The target was the HigA family addiction module antidote protein from Pelagicoccus: MGTICPGEILKEDYLDPLKISQNALGRALGVSPRAINEIVHGRRSITAQMSVRLGAYFRQSPRFWLNIQTECDIREALRSEKKLTAHIRPIGSVAEDPSGYGR

The starting binder was a nanobody of 120 residues: QVQLQESGGGLVQAGGSLRLSCAASGRTSLIYKTAWFRQTPGKEREFVAAINGFTGETLYADSVKGRLTISRGNAKNTVSLQMNVLKPDDTAVYYCAAQTFANGEEYDYWGQGTQVTVSS

Co-folded model of the target and the binder:
Amino acid sequence: MGTICPGEILKEDYLDPLKISQNALGRALGVSPRAINEIVHGRRSITAQMSVRLGAYFRQSPRFWLNIQTECDIREALRSEKKLTAHIRPIGSVAEDPSGYGR
Amino acid sequence: QVQLQESGGGLVQAGGSLRLSCAASGRTSLIYKTAWFRQTPGKEREFVAAINGFTGETLYADSVKGRLTISRGNAKNTVSLQMNVLKPDDTAVYYCAAQTFANGEEYDYWGQGTQVTVSS
């Protein structure tokens, strides 16, 4: 439940158990091994295009890796939630419903 | 795969408290959400509460807001449901369920359930 980020999941749950090197993955995806290395180390985010590539290779939904990245990004943003939202007031009530019913 | 084991159920007087625990094992790094559902005989399972394992965000059914609290458990890979001010209507089998990022389905993994009985 305390899972970290998609790069760690990629390395520990896929590359290491399947004995796939980062270089081999780069070749299989048609991307540079540096891009893979940066993702594994958390220095580069998984983009939609990379998520599609990874999904095709690992036989997963094209959304699988992007969804993990998205949850990790939200977790990071929430660490600064008070600062990020300090000056934001929620939208208030709008004009009354044109129909006149509360329902 | 993921295996879930509930514990902490039992008999309690109305107004009392119980703490349920759900322990996950197996491929737990992919657990996206953990939730509690409950079911009484002859009725469909009812959502109780969920926690996002990545963000910590929680969601509660209206019928339990303010009385039940879902949180990370003290032990690794556990989720707790603190149940306070229990009512006879809370009597049910409580199931822990997990949603992972694999396949995009709702809750694919379920525990066997733990009975909670609230007597007057």
């Amino acid at each position: 439940m305390g899972t970290i980020c998609p790069g760690e999941i990629l390395k520990e749950d896929y590359l290491d158990p399947l004995k796939i090197s980062q270089n081999a993955l780069g070749r299989a995806l048609g991307v540079s091994p540096r891009a893979i290395n940066e993702i594994v180390h958390g220095r580069r985010s998984i983009t939609a295009q990379m998520s599609v590539r990874l999904g095709a290779y690992f036989r997963q939904s094209p959304r699988f890796w992007l969804n993990i990245q998205t949850e990790c990004d939200i977790r990071e943003a929430l660490r600064s939630e008070k600062k990020l939202t300090a000056h934001i007031r929620p939208i208030g009530s709008v004009a009354e419903d044109p129909s006149g019913y509360g329902r | 795969q993921v295996q879930l084991q509930e514990s902490g159920g039992g008999l309690v007087q109305a107004g009392g408290s119980l703490r349920l625990s759900c322990a996950a094992s197996g491929r737990t790094s992919l657990i996206y959400k953990t939730a509690w559902f409950r079911q009484t005989p002859g009725k469909e399972r009812e959502f109780v509460a969920a926690i996002n394992g990545f963000t910590g965000e929680t969601l509660y059914a209206d019928s339990v807001k303010g009385r039940l609290t879902i949180s990370r458990g003290n032990a690794k890979n556990t989720v707790s449901l603190q149940m306070n001010v229990l009512k006879p209507d809370d009597t049910a089998v409580y199931y822990c369920a997990a949603q992972t990022f694999a396949n995009g389905e709702e809750y694919d993994y379920w525990g066997q359930g733990t009975q909670v009985t609230v007597s007057s």

The site lay across two helical stretches of the target, one bearing Ile9 and Asp13, the other running from Phe64 to Leu78, with Glu71 amid largely hydrophobic neighbours. All three of the nanobody's CDR loops reached it. Numbering is sequential along each chain and follows no antibody scheme. Every structure and outcome here was computed, and none was measured at the bench.

## Variant 1: Ser29Arg

In the starting design, the binder's Ser29, in CDR1, hydrogen-bonded to target Asp13. Here Ser29Arg raised predicted binding, and the variant became the parent sequence, the best design so far and the basis for the next comparison. The arginine formed salt bridges with target Glu8 and Asp13 and also lay against Ile4 and Glu12. A long, positive side chain probably suited this acidic patch better than a short hydroxyl.

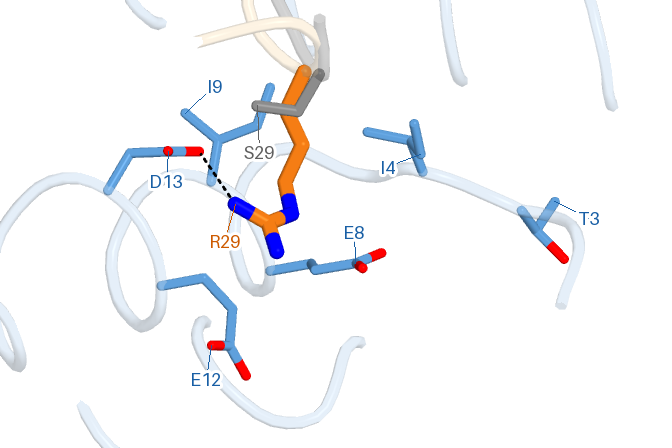
Ser29Arg, with the old side chain in gray, the new one in orange, and target residues including Ile4, Glu8, Glu12 and Asp13 in blue. These views use one predicted model apiece and draw its polar contacts as dashes; the discussion ignores those that don't recur across predictions.

## Variant 2: Tyr32Thr

Further along CDR1, Tyr32 rested against target Glu71 and hydrogen-bonded to it. With Tyr32Thr, the binder's modelled hold loosened sharply, so the tyrosine stayed. The variant could not be placed on the target with confidence. Threonine may have been too short to reach the glutamate.

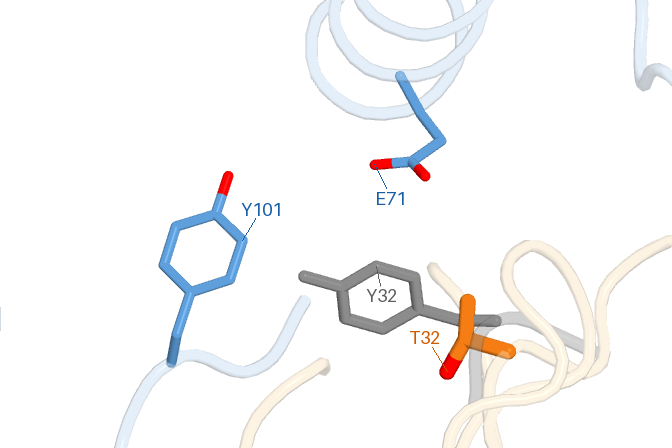
Tyr32Thr, with target Glu71 and Tyr101.

## Variant 3: Gly104Leu

Gly104, in CDR3, had no consistent contact with the target. The prediction was that Gly104Leu weakened binding, and the variant was set aside. The leucine did reach target Asn67, and binder Arg29 gained a salt bridge to Glu12, but Arg29 left target Ile4 and binder Asn52 lost its hydrogen bond to Glu71. Accommodating the extra bulk seemed to cost more than it returned.

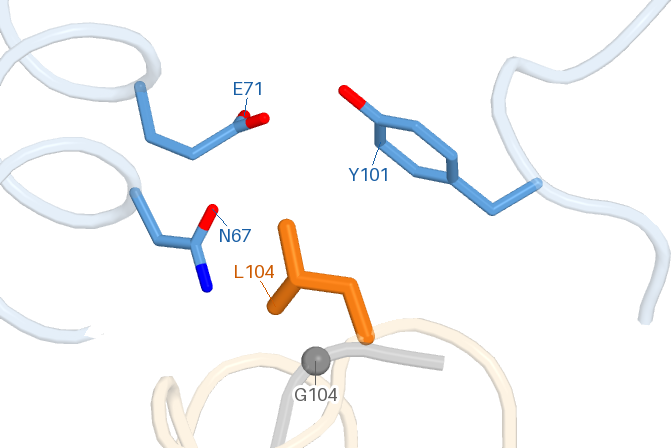
Gly104Leu, with the old binder laid onto the new pose beside target Asn67, Glu71 and Tyr101.

## Variant 4: Tyr32Leu

Tyr32Leu replaced the CDR1 tyrosine that leaned on target Glu71 and hydrogen-bonded to it. Computed binding was enhanced, and the mutation joined Arg29 in the parent sequence. Leucine kept the packing against Glu71 without the hydrogen bond, while binder Arg29 picked up target Ile9. Taken with the threonine result, this suggested that the position needed enough nonpolar bulk to meet the glutamate, and that the hydroxyl was dispensable.

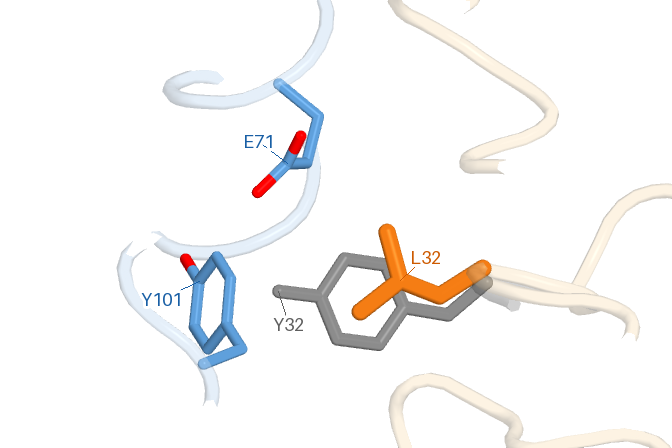
Tyr32Leu, with target Glu71 and Tyr101.

## Variant 5: Arg29Ser

Binder Arg29 now spanned target Ile4, Ile9 and Glu12 and was salt-bridged to Glu8 and Asp13. For Arg29Ser, a return to the starting residue, the computed call was much weaker binding than the parent sequence, which kept its arginine. No reliable pose emerged. The arginine's charge and reach had apparently become central to seating CDR1.

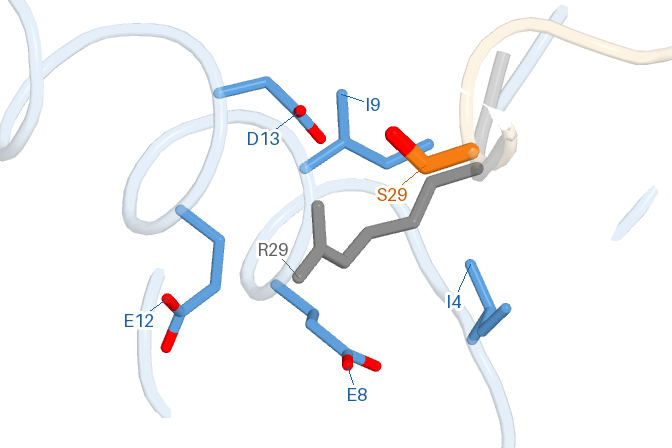
Arg29Ser, with the variant laid onto the earlier design's pose beside target Ile4, Glu8, Ile9, Glu12 and Asp13.

## Variant 6: Ala50Trp

Ala50, in CDR2, only grazed Arg103 at the target's C-terminal end. Ala50Trp made for a binder of about the same predicted strength and was not carried forward. The tryptophan lay against target Tyr101 and hydrogen-bonded to its backbone. However, the pose moved, and target Arg103 lost its packing with binder Leu59 and its backbone hydrogen bond with binder Tyr107. Gains and losses plausibly cancelled.

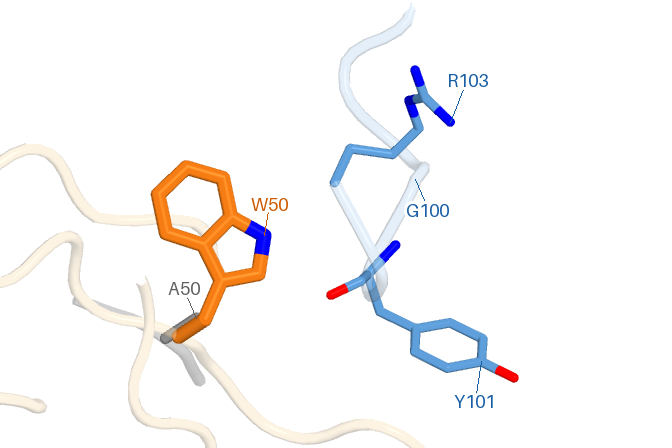
Ala50Trp, with target Gly100, Tyr101 and Arg103.

## Variant 7: Arg27Ser

Arg27, in CDR1, hydrogen-bonded to target Tyr14 and to the backbone of Asp13. Here Arg27Ser lowered predicted binding steeply, and the arginine was retained. The placement of the variant was too uncertain to read contacts from. Serine can form hydrogen bonds, but it probably could not span the distance to these partners.

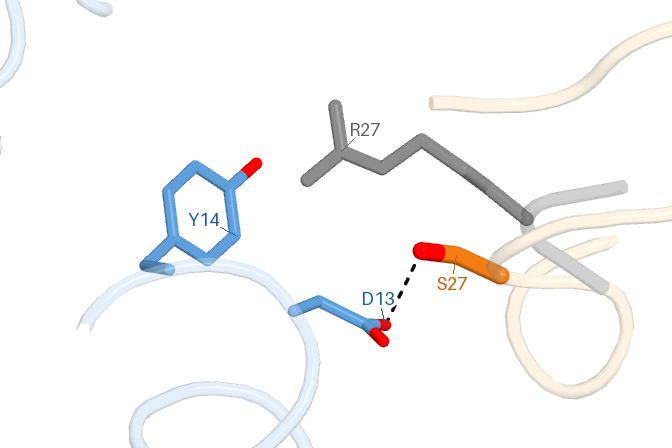
Arg27Ser, with target Asp13 and Tyr14.

## Variant 8: Phe101Met

Phe101, in CDR3, sat among target Phe64, Asn67, Ile68 and Glu71. With Phe101Met, the computed grip slackened greatly, and the mutation was dropped. Methionine kept Ile68 and Glu71 but no longer reached Phe64 or Asn67. The binder shifted, and despite some new contacts elsewhere, its Asn52 and Phe54 lost their interactions with Glu71. Hydrophobicity alone seemed insufficient, perhaps because a broad, rigid ring fixed the pose as a flexible chain could not.

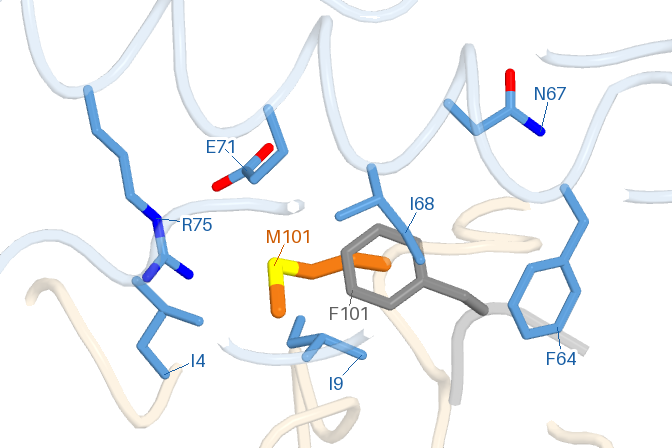
Phe101Met, with target residues including Phe64, Asn67, Ile68 and Glu71.

## Variant 9: Phe54Asn

Phe54, in CDR2, nestled against target Ile4, Glu71 and Cys72. Phe54Asn was predicted to weaken binding severely, leaving the parent sequence as it was. The complex had no well-determined arrangement. A small polar amide was presumably a poor substitute for a ring that bridged the target's N-terminal loop and the helix bearing Cys72.

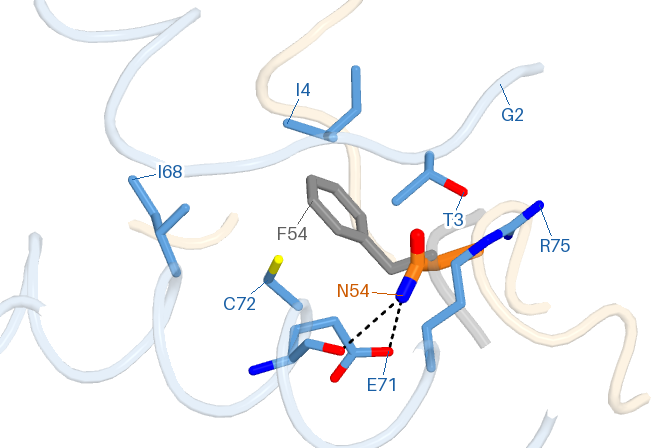
Phe54Asn, with target residues including Ile4, Ile68, Glu71 and Cys72.

## Variant 10: Lys33Arg

Lys33Arg exchanged one positive residue for another in CDR1, where the lysine lay along target Tyr101. Modelled binding was essentially unaffected, and the lysine stayed. The arginine found no lasting partner on the target, which suggested that the lysine's contact with Tyr101 contributed little.

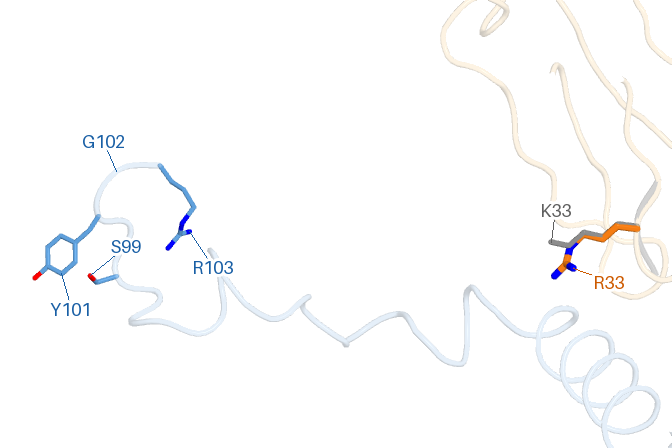
Lys33Arg, with target Ser99, Tyr101, Gly102 and Arg103.

## Variant 11: Arg27Tyr

Arg27Tyr put a ring in place of the CDR1 arginine that hydrogen-bonded to target Tyr14 and the Asp13 backbone. The computed call was weaker binding than the parent sequence, so it was not kept. Tyrosine touched Asp13 and hydrogen-bonded to it, but the link to Tyr14 was gone. Nearby, binder Arg29 traded its packing against target Ile9 and Glu12 for a salt bridge with Glu12. Tyrosine's reach may explain why it fared better than serine, though its stiff ring seemed an imperfect fit.

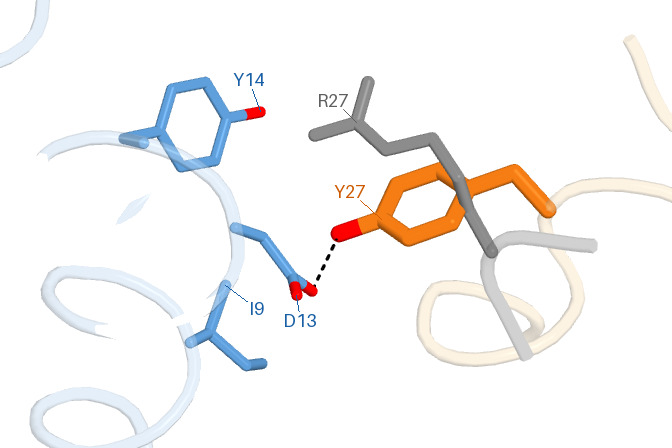
Arg27Tyr, with target Ile9, Asp13 and Tyr14.

## Variant 12: Leu30Pro

Leu30, in CDR1, made a hydrophobic contact with target Ile9. Leu30Pro made for a far worse binder in the prediction and was discarded. There was no trustworthy pose to inspect. Proline removes both the leucine's reach and the backbone NH, and it restricts the loop's shape, so lost packing, a distorted CDR1 or both could have been responsible.

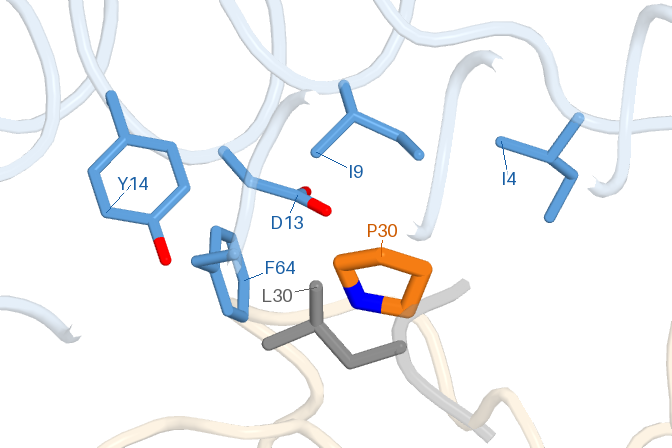
Leu30Pro, with target residues including Ile4, Ile9 and Phe64.

## Variant 13: Gly104Leu

Gly104 in CDR3 still had no regular partner on the target, and the parent sequence now carried Leu32. Here Gly104Leu raised predicted binding and was adopted. The leucine met target Asn67 as in variant 3, but this time the other contacts survived, including the hydrogen bond from binder Asn52 to Glu71. The two backgrounds differed only at position 32, so replacing that tyrosine with the smaller leucine may have made room for Leu104.

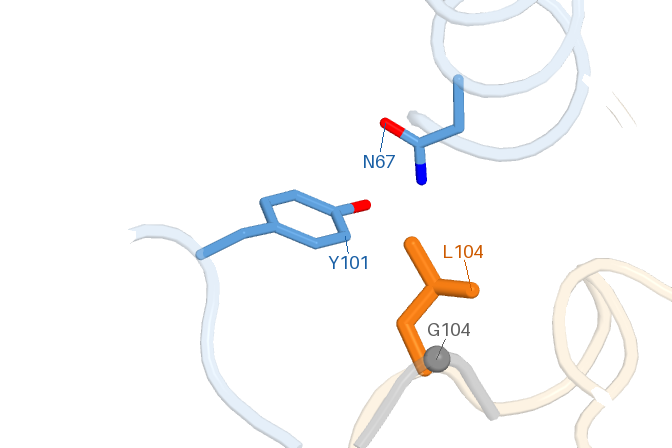
Gly104Leu, with target Asn67 and Tyr101.

## Variant 14: Ala50Val

In the new parent sequence, Ala50 of CDR2 still just brushed target Arg103. With Ala50Val, the modelled hold was about unchanged, and alanine remained. Valine reached target Tyr101, binder Arg29 added packing against Glu8, and binder Phe54 met Ile68, but binder Tyr107 lost its hydrogen bond to the Arg103 backbone. As with tryptophan, a larger residue appeared merely to exchange contacts along the target's tail.

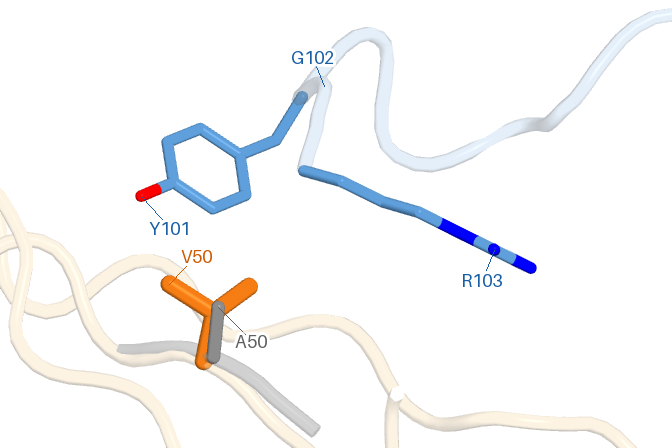
Ala50Val, with target Tyr101, Gly102 and Arg103.

## Variant 15: Arg27Gln

Binder Arg27 now lay against target Tyr14 as well as hydrogen-bonding to it and to the Asp13 backbone. The prediction was that Arg27Gln left binding about the same, and it was not taken up. Glutamine only skimmed those residues, so the contacts did not explain the tolerance. Neither the charge nor the hydrogen bonds looked essential here. A long, flexible polar chain may have been what serine and tyrosine lacked, although both were tried before Leu104 arrived.

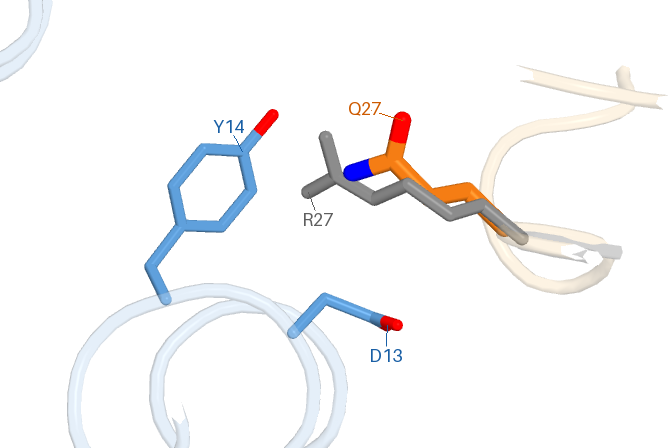
Arg27Gln, with target Asp13 and Tyr14.

## Variant 16: Thr55Tyr

Thr55Tyr enlarged a CDR2 residue that sat against target Ile74. Computed binding was greatly diminished, and the threonine was kept. The tyrosine left Ile74 for target Arg75 and Leu78 and hydrogen-bonded to the Arg75 backbone. Other contacts appeared too, but binder Phe101 came off Phe64, and binder Arg27 and Asn52 lost their hydrogen bonds to Tyr14 and Glu71, respectively. A bulky ring at this edge probably disturbed the fit across the site.

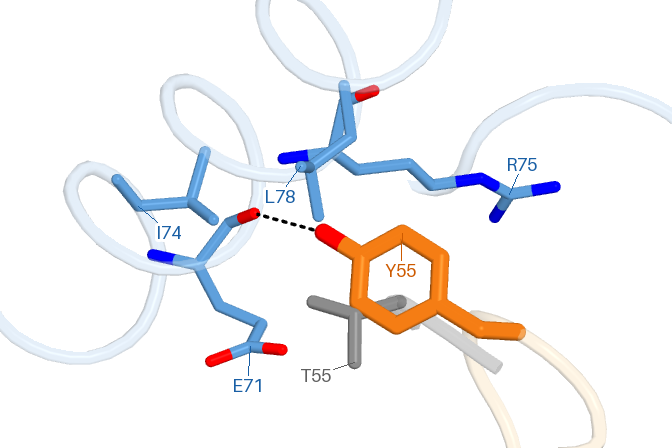
Thr55Tyr, with target Glu71, Ile74, Arg75 and Leu78.

## Variant 17: Leu32Thr

Leu32, in CDR1, rested on target Glu71. For Leu32Thr, predicted binding fell far below that of the parent sequence, and the leucine stayed. Threonine made no persistent target contact, binder Asn52 lost its hydrogen bond to Glu71, and binder Lys33 lost its own to the backbone of target Gly102. New contacts from binder Arg29 and Phe101 did not compensate. As in variant 2, threonine seemed too short for the position.

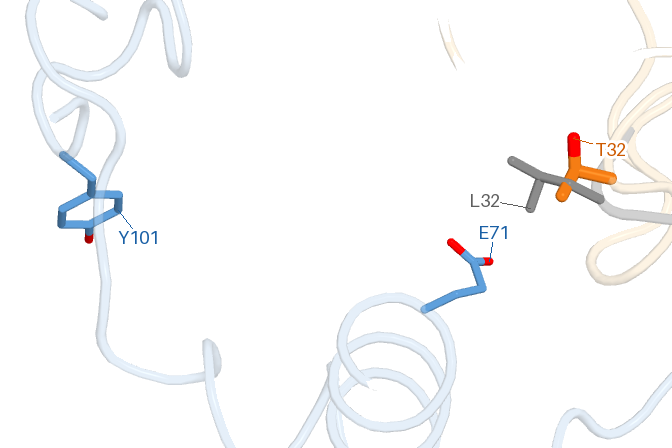
Leu32Thr, with target Glu71 and Tyr101.

## The final design

The best design was variant 13, carrying Ser29Arg, Tyr32Leu and Gly104Leu, and it was predicted to bind far better than the start, with a confidently modelled interface.

Its sequence was: QVQLQESGGGLVQAGGSLRLSCAASGRTRLILKTAWFRQTPGKEREFVAAINGFTGETLYADSVKGRLTISRGNAKNTVSLQMNVLKPDDTAVYYCAAQTFANLEEYDYWGQGTQVTVSS

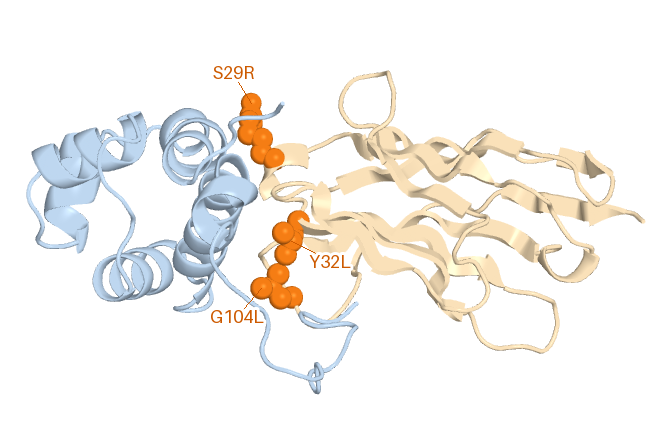
The whole final complex, with the target in pale blue, the binder in pale orange and the side chains that differ from the start as orange spheres.

The predictions favored a binder that surrounded target Glu71 and its hydrophobic neighbours with substantial nonpolar side chains: aromatic rings at binder positions 54 and 101, and leucine at 32. Leucine at 104 added packing against target Asn67, but helped only once Leu32 was present. On the acidic helix, they favored arginine at binder position 29, leucine at 30 against target Ile9, and a long, flexible polar residue at 27. Binder Asn52 was never mutated, but its hydrogen bond to Glu71 vanished in several poorer variants and looked worth preserving.

Binder positions 33 and 50, facing the target's tail, tolerated the mutations tried without gaining from them. The predictions went against short polar residues at 27, 29, 32 and 54, proline at 30, methionine at 101 and a bulky ring at 55. Added contacts tended to pay only when the existing fit around Glu71 was left intact.